Tuning an antibody against a heavy-metal-associated domain

A glutamate projects from an alanine-rich helix on our target, a heavy-metal-associated domain-containing protein from Bacillota, beside loops bearing leucines and an aspartate. The binder is an antibody Fv, its heavy (HC) and light (LC) chains each numbered sequentially. Every structure and binding effect here is computed, not measured.

Target: MKRVIEVEGMCCKRCAERAERKLCLLDGVTGAKANFKKGIIFVETTLPDEALAACVTSAGFTVKAIRERRGIFS

Starting design: VH: QVQLQQSGTELVMPGASVKMSCKASGYTFKNSSTHWVKQRPGQGLEWIGSIYIRSGSTSHNEKFKGKATLTVDESSSTAYMQLSSLTSEDSAVYFCSRSTDRSRAMDYWGQGTSVTVSS VL: DIVLTQSPAILSVSPGERVSFSCRASQNIQIFLHWYQQRTNESPRLIIKYANLLSSGIPSRFSGSGSGTDFTLSINSVESEDIADYYCQQNRSLPYTFGGGTKLELK

Modelled complex:
Amino acid sequence: MKRVIEVEGMCCKRCAERAERKLCLLDGVTGAKANFKKGIIFVETTLPDEALAACVTSAGFTVKAIRERRGIFS
Amino acid sequence: QVQLQQSGTELVMPGASVKMSCKASGYTFKNSSTHWVKQRPGQGLEWIGSIYIRSGSTSHNEKFKGKATLTVDESSSTAYMQLSSLTSEDSAVYFCSRSTDRSRAMDYWGQGTSVTVSS
Amino acid sequence: DIVLTQSPAILSVSPGERVSFSCRASQNIQIFLHWYQQRTNESPRLIIKYANLLSSGIPSRFSGSGSGTDFTLSINSVESEDIADYYCQQNRSLPYTFGGGTKLELK
């Protein structure tokens, strides 16, 4: 399942890489890609939204919203 | 409003069985798990197991396998726990609680069912 | 089974004091640690989810921190209604387990 996490405080490429690394270390995350210019993180995961929010918060960022994003596979 | 209403106090004989209920309201029961937690008088909390309502799939603490049987009646939004072969060690308050697909924390709890096993 | 060790067993405080509760896990549980409050003769109440998220309806004086094996629950200014037992609980691995609890009491 693909999620989009909207964040504040992710101000640079190093911040984006930190967010990606912390998320990818969690059990149940298979991919993470952060865009610091847009303040968003794309995550492939089976984890609940609140686990993602807690992880991003522990990395020093503020979570504004999390939403589902349906991917097309074919 | 999310509510979990548990069945009333049980006074039972050793060797008997007891089946208690946990009636859910105010949420989509099918998209949740119901957990059962034991608390002996003056003691801490012990997780017994859970049942995922949509599938009926159960997980148990190995300590309670064979002791506790978890079932659901989705049409009445009610989860059940049956305790078998009761001993004095089973005298406790038993709580039900829920978690959801969006949060796996036990965010709402029933009021507890007190079970007393007497000789 | 993952063992959660809470310390101290009892905290005695005066109203208005800051207090911290410790929970240590026997192995890495990442962020999968939750805190519950249980007042005398009541059901447990979820206060912190996933180490650091405040549960709905819980006063902002409560906070949580930590990851991995060391976790802390804090109350920045204790009120009389905060007198309760506090339990940590992990759900990274089955069986889910609780800590032994810390009792918060008034001096």

The first design combines HC p.Arg104Lys and LC p.Arg92Tyr. HC Arg104 touches target Pro48 and hydrogen-bonds to the Thr46 backbone; LC Arg92 salt-bridges to target Asp27. With both, the binder is predicted to grip better, and they carry forward. Lys104 keeps only Pro48, while Tyr92 hydrogen-bonds to Asp27. HC Arg102 gains backbone hydrogen bonds with target Asp49 and Glu50, suggesting a better-seated loop.

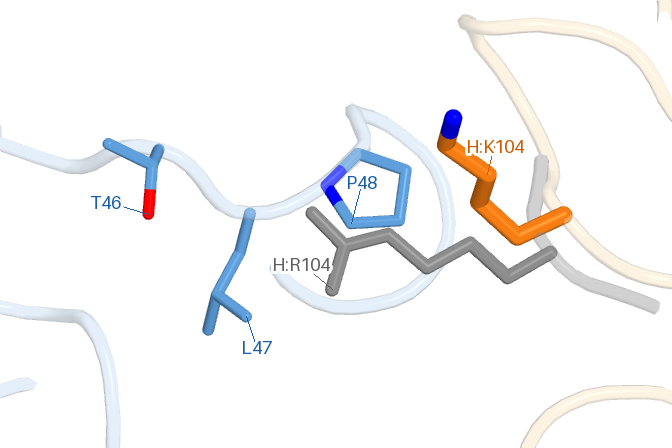
HC p.Arg104Lys near target Thr46, Leu47 and Pro48, with the old side chain gray, the new orange and the target blue. The close-ups each come from a single predicted structure, whose polar contacts are dashed; some don't hold up in repeat predictions, and the text doesn't count them.

LC p.Gln30Trp replaces a glutamine that hydrogen-bonds to target Asp27 and the Leu25 backbone. Predicted binding worsens sharply against the best design so far. Tryptophan leans on target Leu26 but loses those bonds, probably because its ring cannot reproduce the amide's geometry.

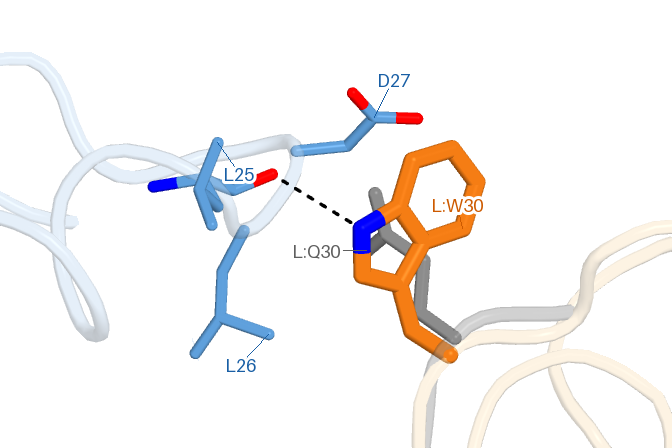
LC p.Gln30Trp beside target Leu25, Leu26 and Asp27.

HC p.Ile53Val and HC p.Asp101Ala alter an isoleucine without steady target contact and an aspartate grazing target Pro48. If the binder takes on both, engagement will likely be preserved. Contacts are unchanged, as suits peripheral positions, and neither is kept.

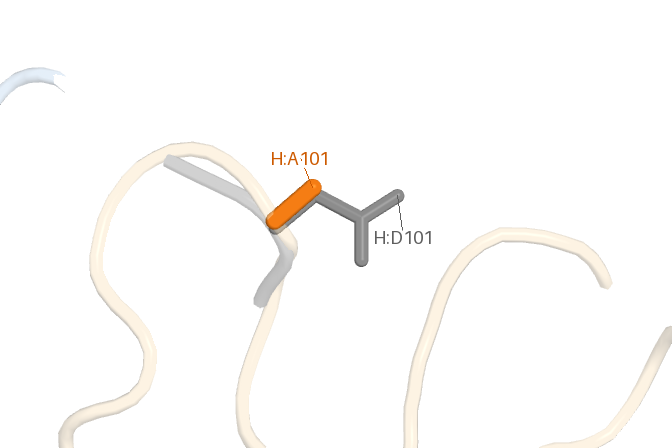
HC p.Asp101Ala, with no target residue close enough to draw.

HC p.Asp101Phe revisits that aspartate, alongside LC p.Phe32Tyr, whose phenylalanine rests on target Leu47. The modelled grip is far worse. Phe101 reaches target Met1, while Tyr32 only skims Leu47 and its surroundings. A hydroxyl may suit this greasy spot poorly, though either substitution could be responsible.

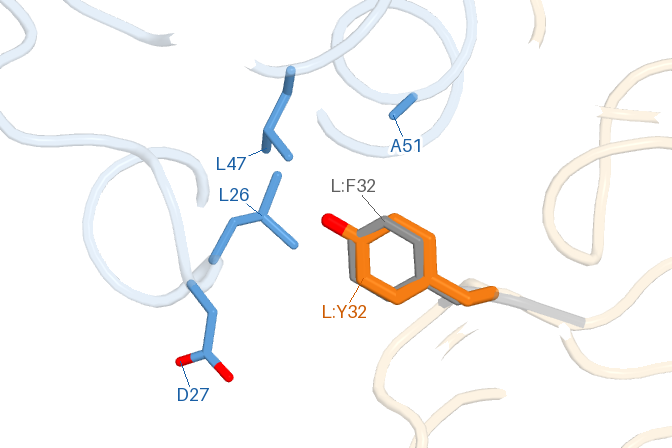
LC p.Phe32Tyr among target Leu26, Asp27, Leu47 and Ala51.

LC p.Phe32Trp enlarges the same ring, while LC p.Leu53His replaces a leucine lying across target Glu50, Ala53 and Ala54. Computed binding worsens greatly. No reliable pose emerges, so blaming bulk or polarity would be conjecture.

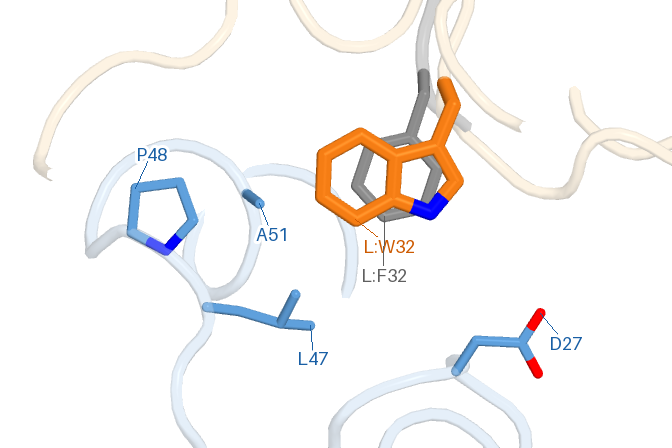
LC p.Phe32Trp near target Asp27, Leu47, Pro48 and Ala51.

HC p.Ser103Thr changes a serine hydrogen-bonded to target Glu50, and LC p.Leu53Ala shortens the leucine on the helix. With these, engagement will likely be badly impaired. Threonine keeps the bond, but alanine falls short of the target, making lost nonpolar contact the likelier cause.

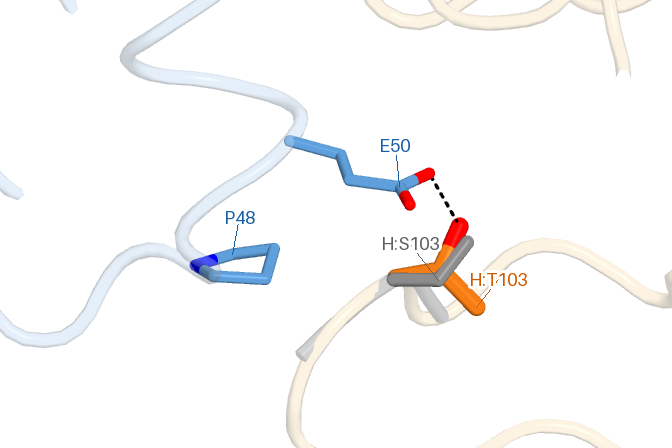
HC p.Ser103Thr beside target Pro48 and Glu50.

LC p.Ile31Leu reshapes a side chain nestled against target Leu26, Ala51, Ala54 and Cys55. The binder is predicted to grip better, and this becomes the best design so far. Leucine retains only Ala54 and Cys55, but LC Gln30 gains target Leu26 and LC Phe32 gains target Ala51. Moving the branch outward may let these neighbors settle closer.

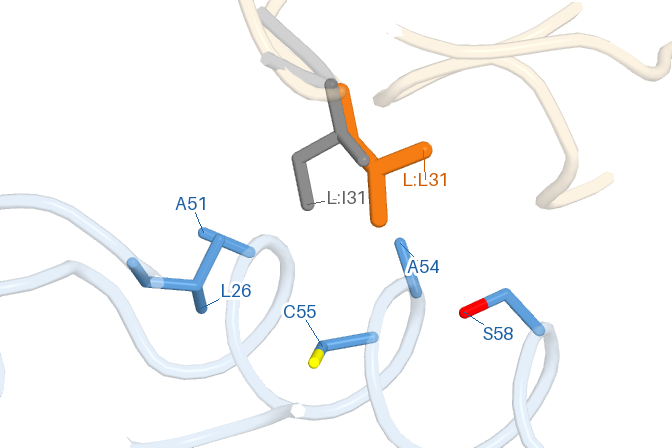
LC p.Ile31Leu among target Leu26, Ala51, Ala54, Cys55 and Ser58.

HC p.Arg102Asp replaces the salt-bridge partner of target Asp49, and LC p.Asn52Thr an asparagine hydrogen-bonded to the target's Ala54 backbone. Predicted binding worsens steeply. Asp102 keeps the backbone bonds but puts negative charge beside Asp49, while Thr52 merely brushes Ala54. Repulsion and the lost hydrogen bond may both contribute.

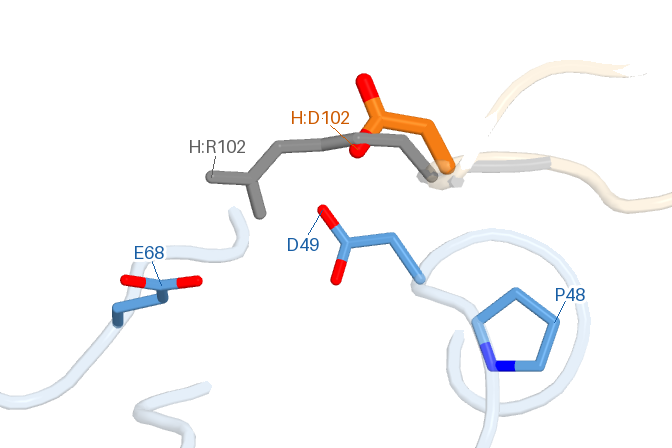
HC p.Arg102Asp near target Pro48, Asp49 and Glu68.

LC p.Asn52Trp changes that asparagine again, together with LC p.Phe32Tyr at the ring now touching target Leu47 and Ala51. Engagement will likely be impaired. Tryptophan spreads over target Ala54, Thr57 and Ser58 without the hydrogen bond, and tyrosine again sits loosely. The added surface apparently cannot repay those losses.

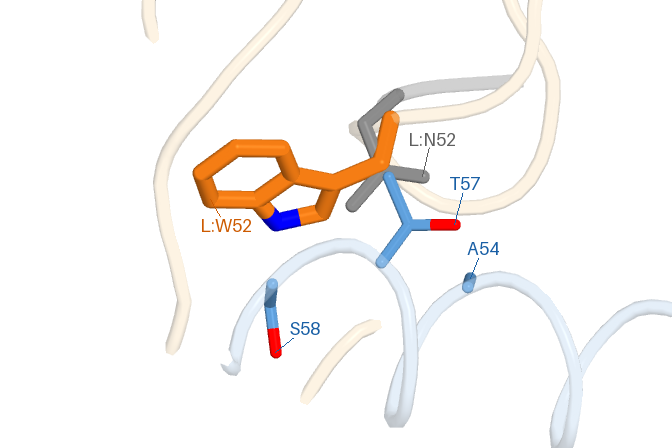
LC p.Asn52Trp against target Ala54, Thr57 and Ser58.

LC p.Leu53Gly and LC p.Tyr92Ser trim the leucine on the target helix and the tyrosine bonded to target Asp27. The computed grip is far worse. Neither replacement holds steady contact, presumably for lack of reach.

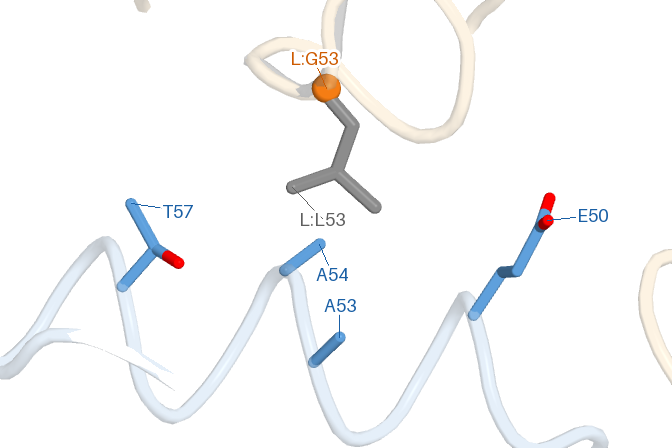
LC p.Leu53Gly facing target Glu50, Ala53, Ala54 and Thr57.

LC p.Tyr50His swaps the ring covering target Glu50, Ala51 and Ala54. Modelled binding worsens sharply. The complex has no dependable pose, but a smaller, more polar ring plausibly covers these alanines poorly.

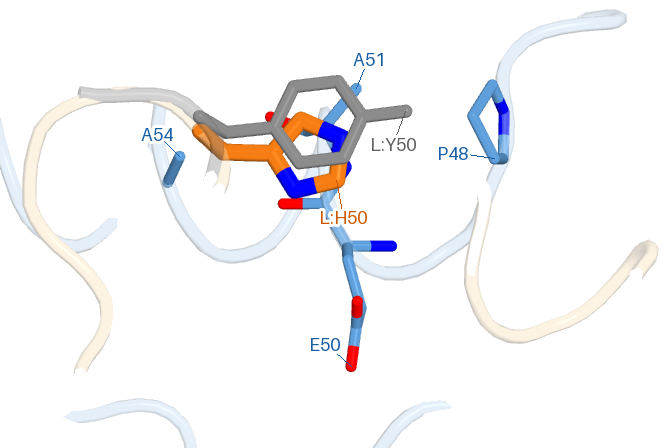
LC p.Tyr50His laid onto the earlier pose, by target Pro48, Glu50, Ala51 and Ala54.

LC p.Ala51Asp and LC p.Ser93Arg change residues that make no lasting target contact. If the binder takes on both, engagement will likely be enhanced, and they carry forward. LC Asp51 stays clear of the target, while Arg93 salt-bridges to target Asp27, which LC Tyr92 still holds. That charge pairing is the natural explanation, although it is not tested alone.

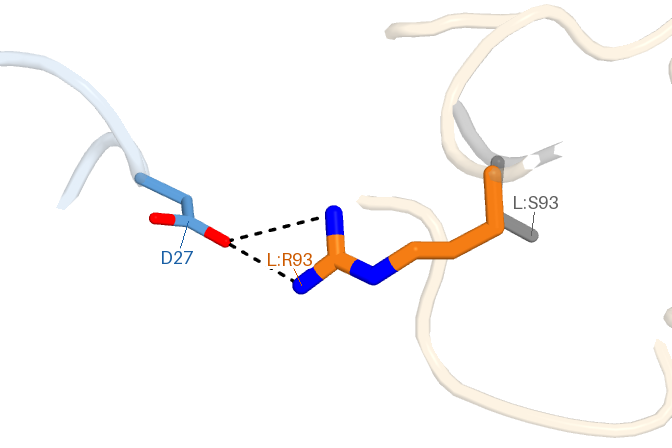
LC p.Ser93Arg beside target Asp27.

HC p.Ser103Asn and LC p.Leu53Tyr alter the serine bonded to target Glu50 and the leucine spanning Glu50, Ala53 and Ala54. The binder is expected to grip far worse. Asparagine loses the glutamate and only grazes target Pro48, while tyrosine gives up Ala54. Both may be too large to sit as their predecessors do.

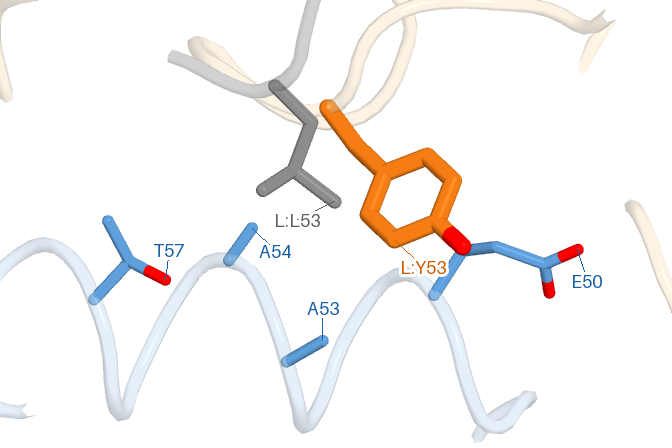
LC p.Leu53Tyr against target Glu50, Ala53, Ala54 and Thr57.

LC p.Leu31Asn replaces a leucine that by now touches target Leu26, Ala51, Ala54 and Cys55. Predicted binding worsens greatly. Asparagine hydrogen-bonds to the Ala51 backbone but gives up the nonpolar contacts, and LC Phe32 loses target Leu47. Similar size evidently cannot stand in for hydrophobic character.

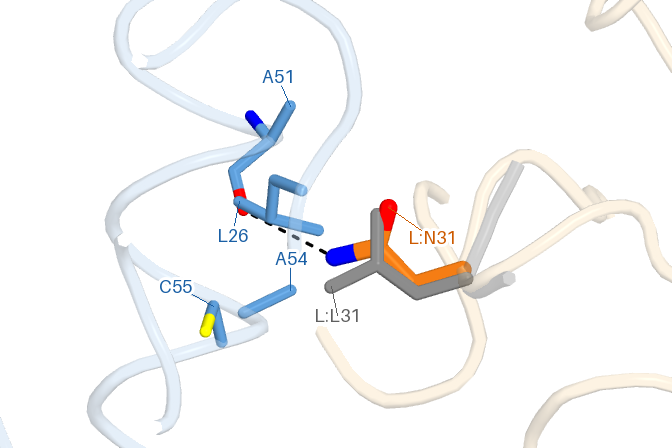
LC p.Leu31Asn among target Leu26, Ala51, Ala54 and Cys55.

LC p.Leu31Asp changes that same leucine, while LC p.Arg93Ser removes the arginine paired with target Asp27. Engagement will likely be severely impaired, and no trustworthy pose results. Earlier designs dock with Ser93, so I suspect mainly the cost of placing charge in a hydrophobic patch.

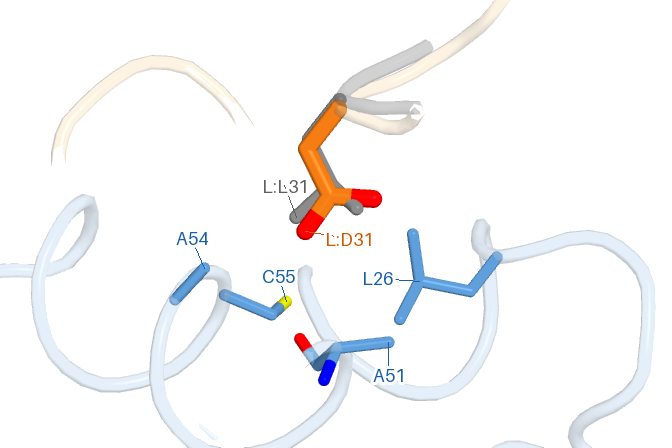
LC p.Leu31Asp laid onto the earlier pose, by target Leu26, Ala51, Ala54 and Cys55.

HC p.Ser103Ala removes the hydroxyl bonded to target Glu50, and LC p.Phe32Pro the ring on target Leu47. The predicted grip is far worse. With the pose uncertain, contacts cannot explain it, though proline could also distort the loop.

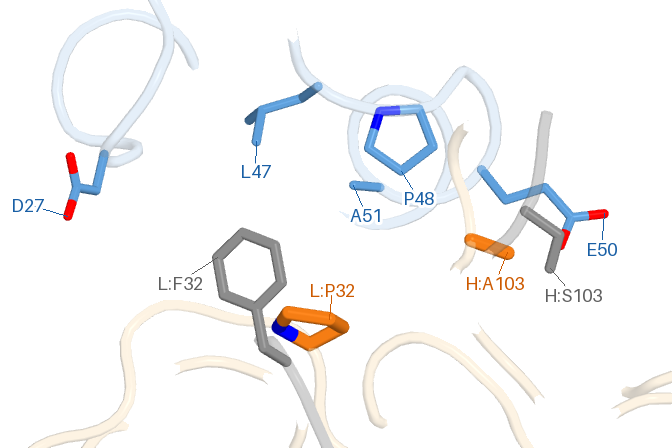
LC p.Phe32Pro and HC p.Ser103Ala laid onto the earlier pose, by target Asp27, Leu47, Pro48, Glu50 and Ala51.

The best design overall carries HC p.Arg104Lys with LC p.Ile31Leu, p.Ala51Asp, p.Arg92Tyr and p.Ser93Arg. It is predicted to bind far better than the start, with a confidently modelled interface.

Final design: VH: QVQLQQSGTELVMPGASVKMSCKASGYTFKNSSTHWVKQRPGQGLEWIGSIYIRSGSTSHNEKFKGKATLTVDESSSTAYMQLSSLTSEDSAVYFCSRSTDRSKAMDYWGQGTSVTVSS VL: DIVLTQSPAILSVSPGERVSFSCRASQNIQLFLHWYQQRTNESPRLIIKYDNLLSSGIPSRFSGSGSGTDFTLSINSVESEDIADYYCQQNYRLPYTFGGGTKLELK

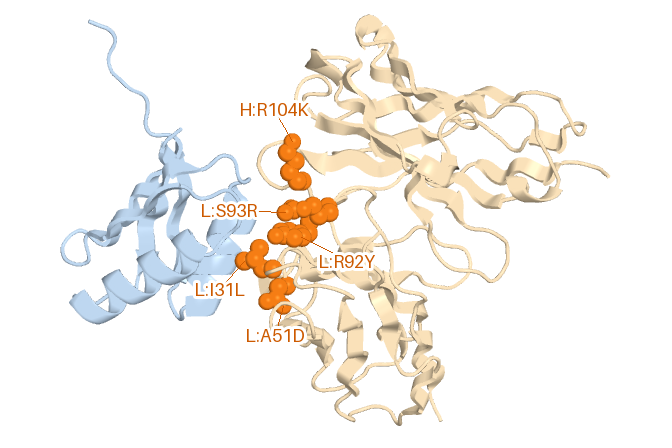
The final complex, target pale blue and binder pale orange, with substituted side chains as orange spheres.

The predictions favor a hydrophobic center fitted to the target's alanines and leucines: LC Leu31 against Leu26, Ala51, Ala54 and Cys55, LC Phe32 on Leu47, and LC Tyr50 and Leu53 along the helix. Around it, they favor positive charges and hydrogen-bond donors facing the target's acids: HC Arg102 for Asp49, HC Ser103 and LC Lys49 for Glu50, and LC Tyr92 and Arg93 for Asp27. The amides of LC Gln30 and Asn52 secure exposed target backbone.

They disfavor polar residues at LC 31, histidine at LC 50, aromatic bulk replacing those amides, and negative charge beside target Asp49. Every design replacing LC Phe32 or Leu53 also fares worse, though always with another substitution. The single-substitution evidence is clearest for glutamine at LC 30, leucine at LC 31 and tyrosine at LC 50.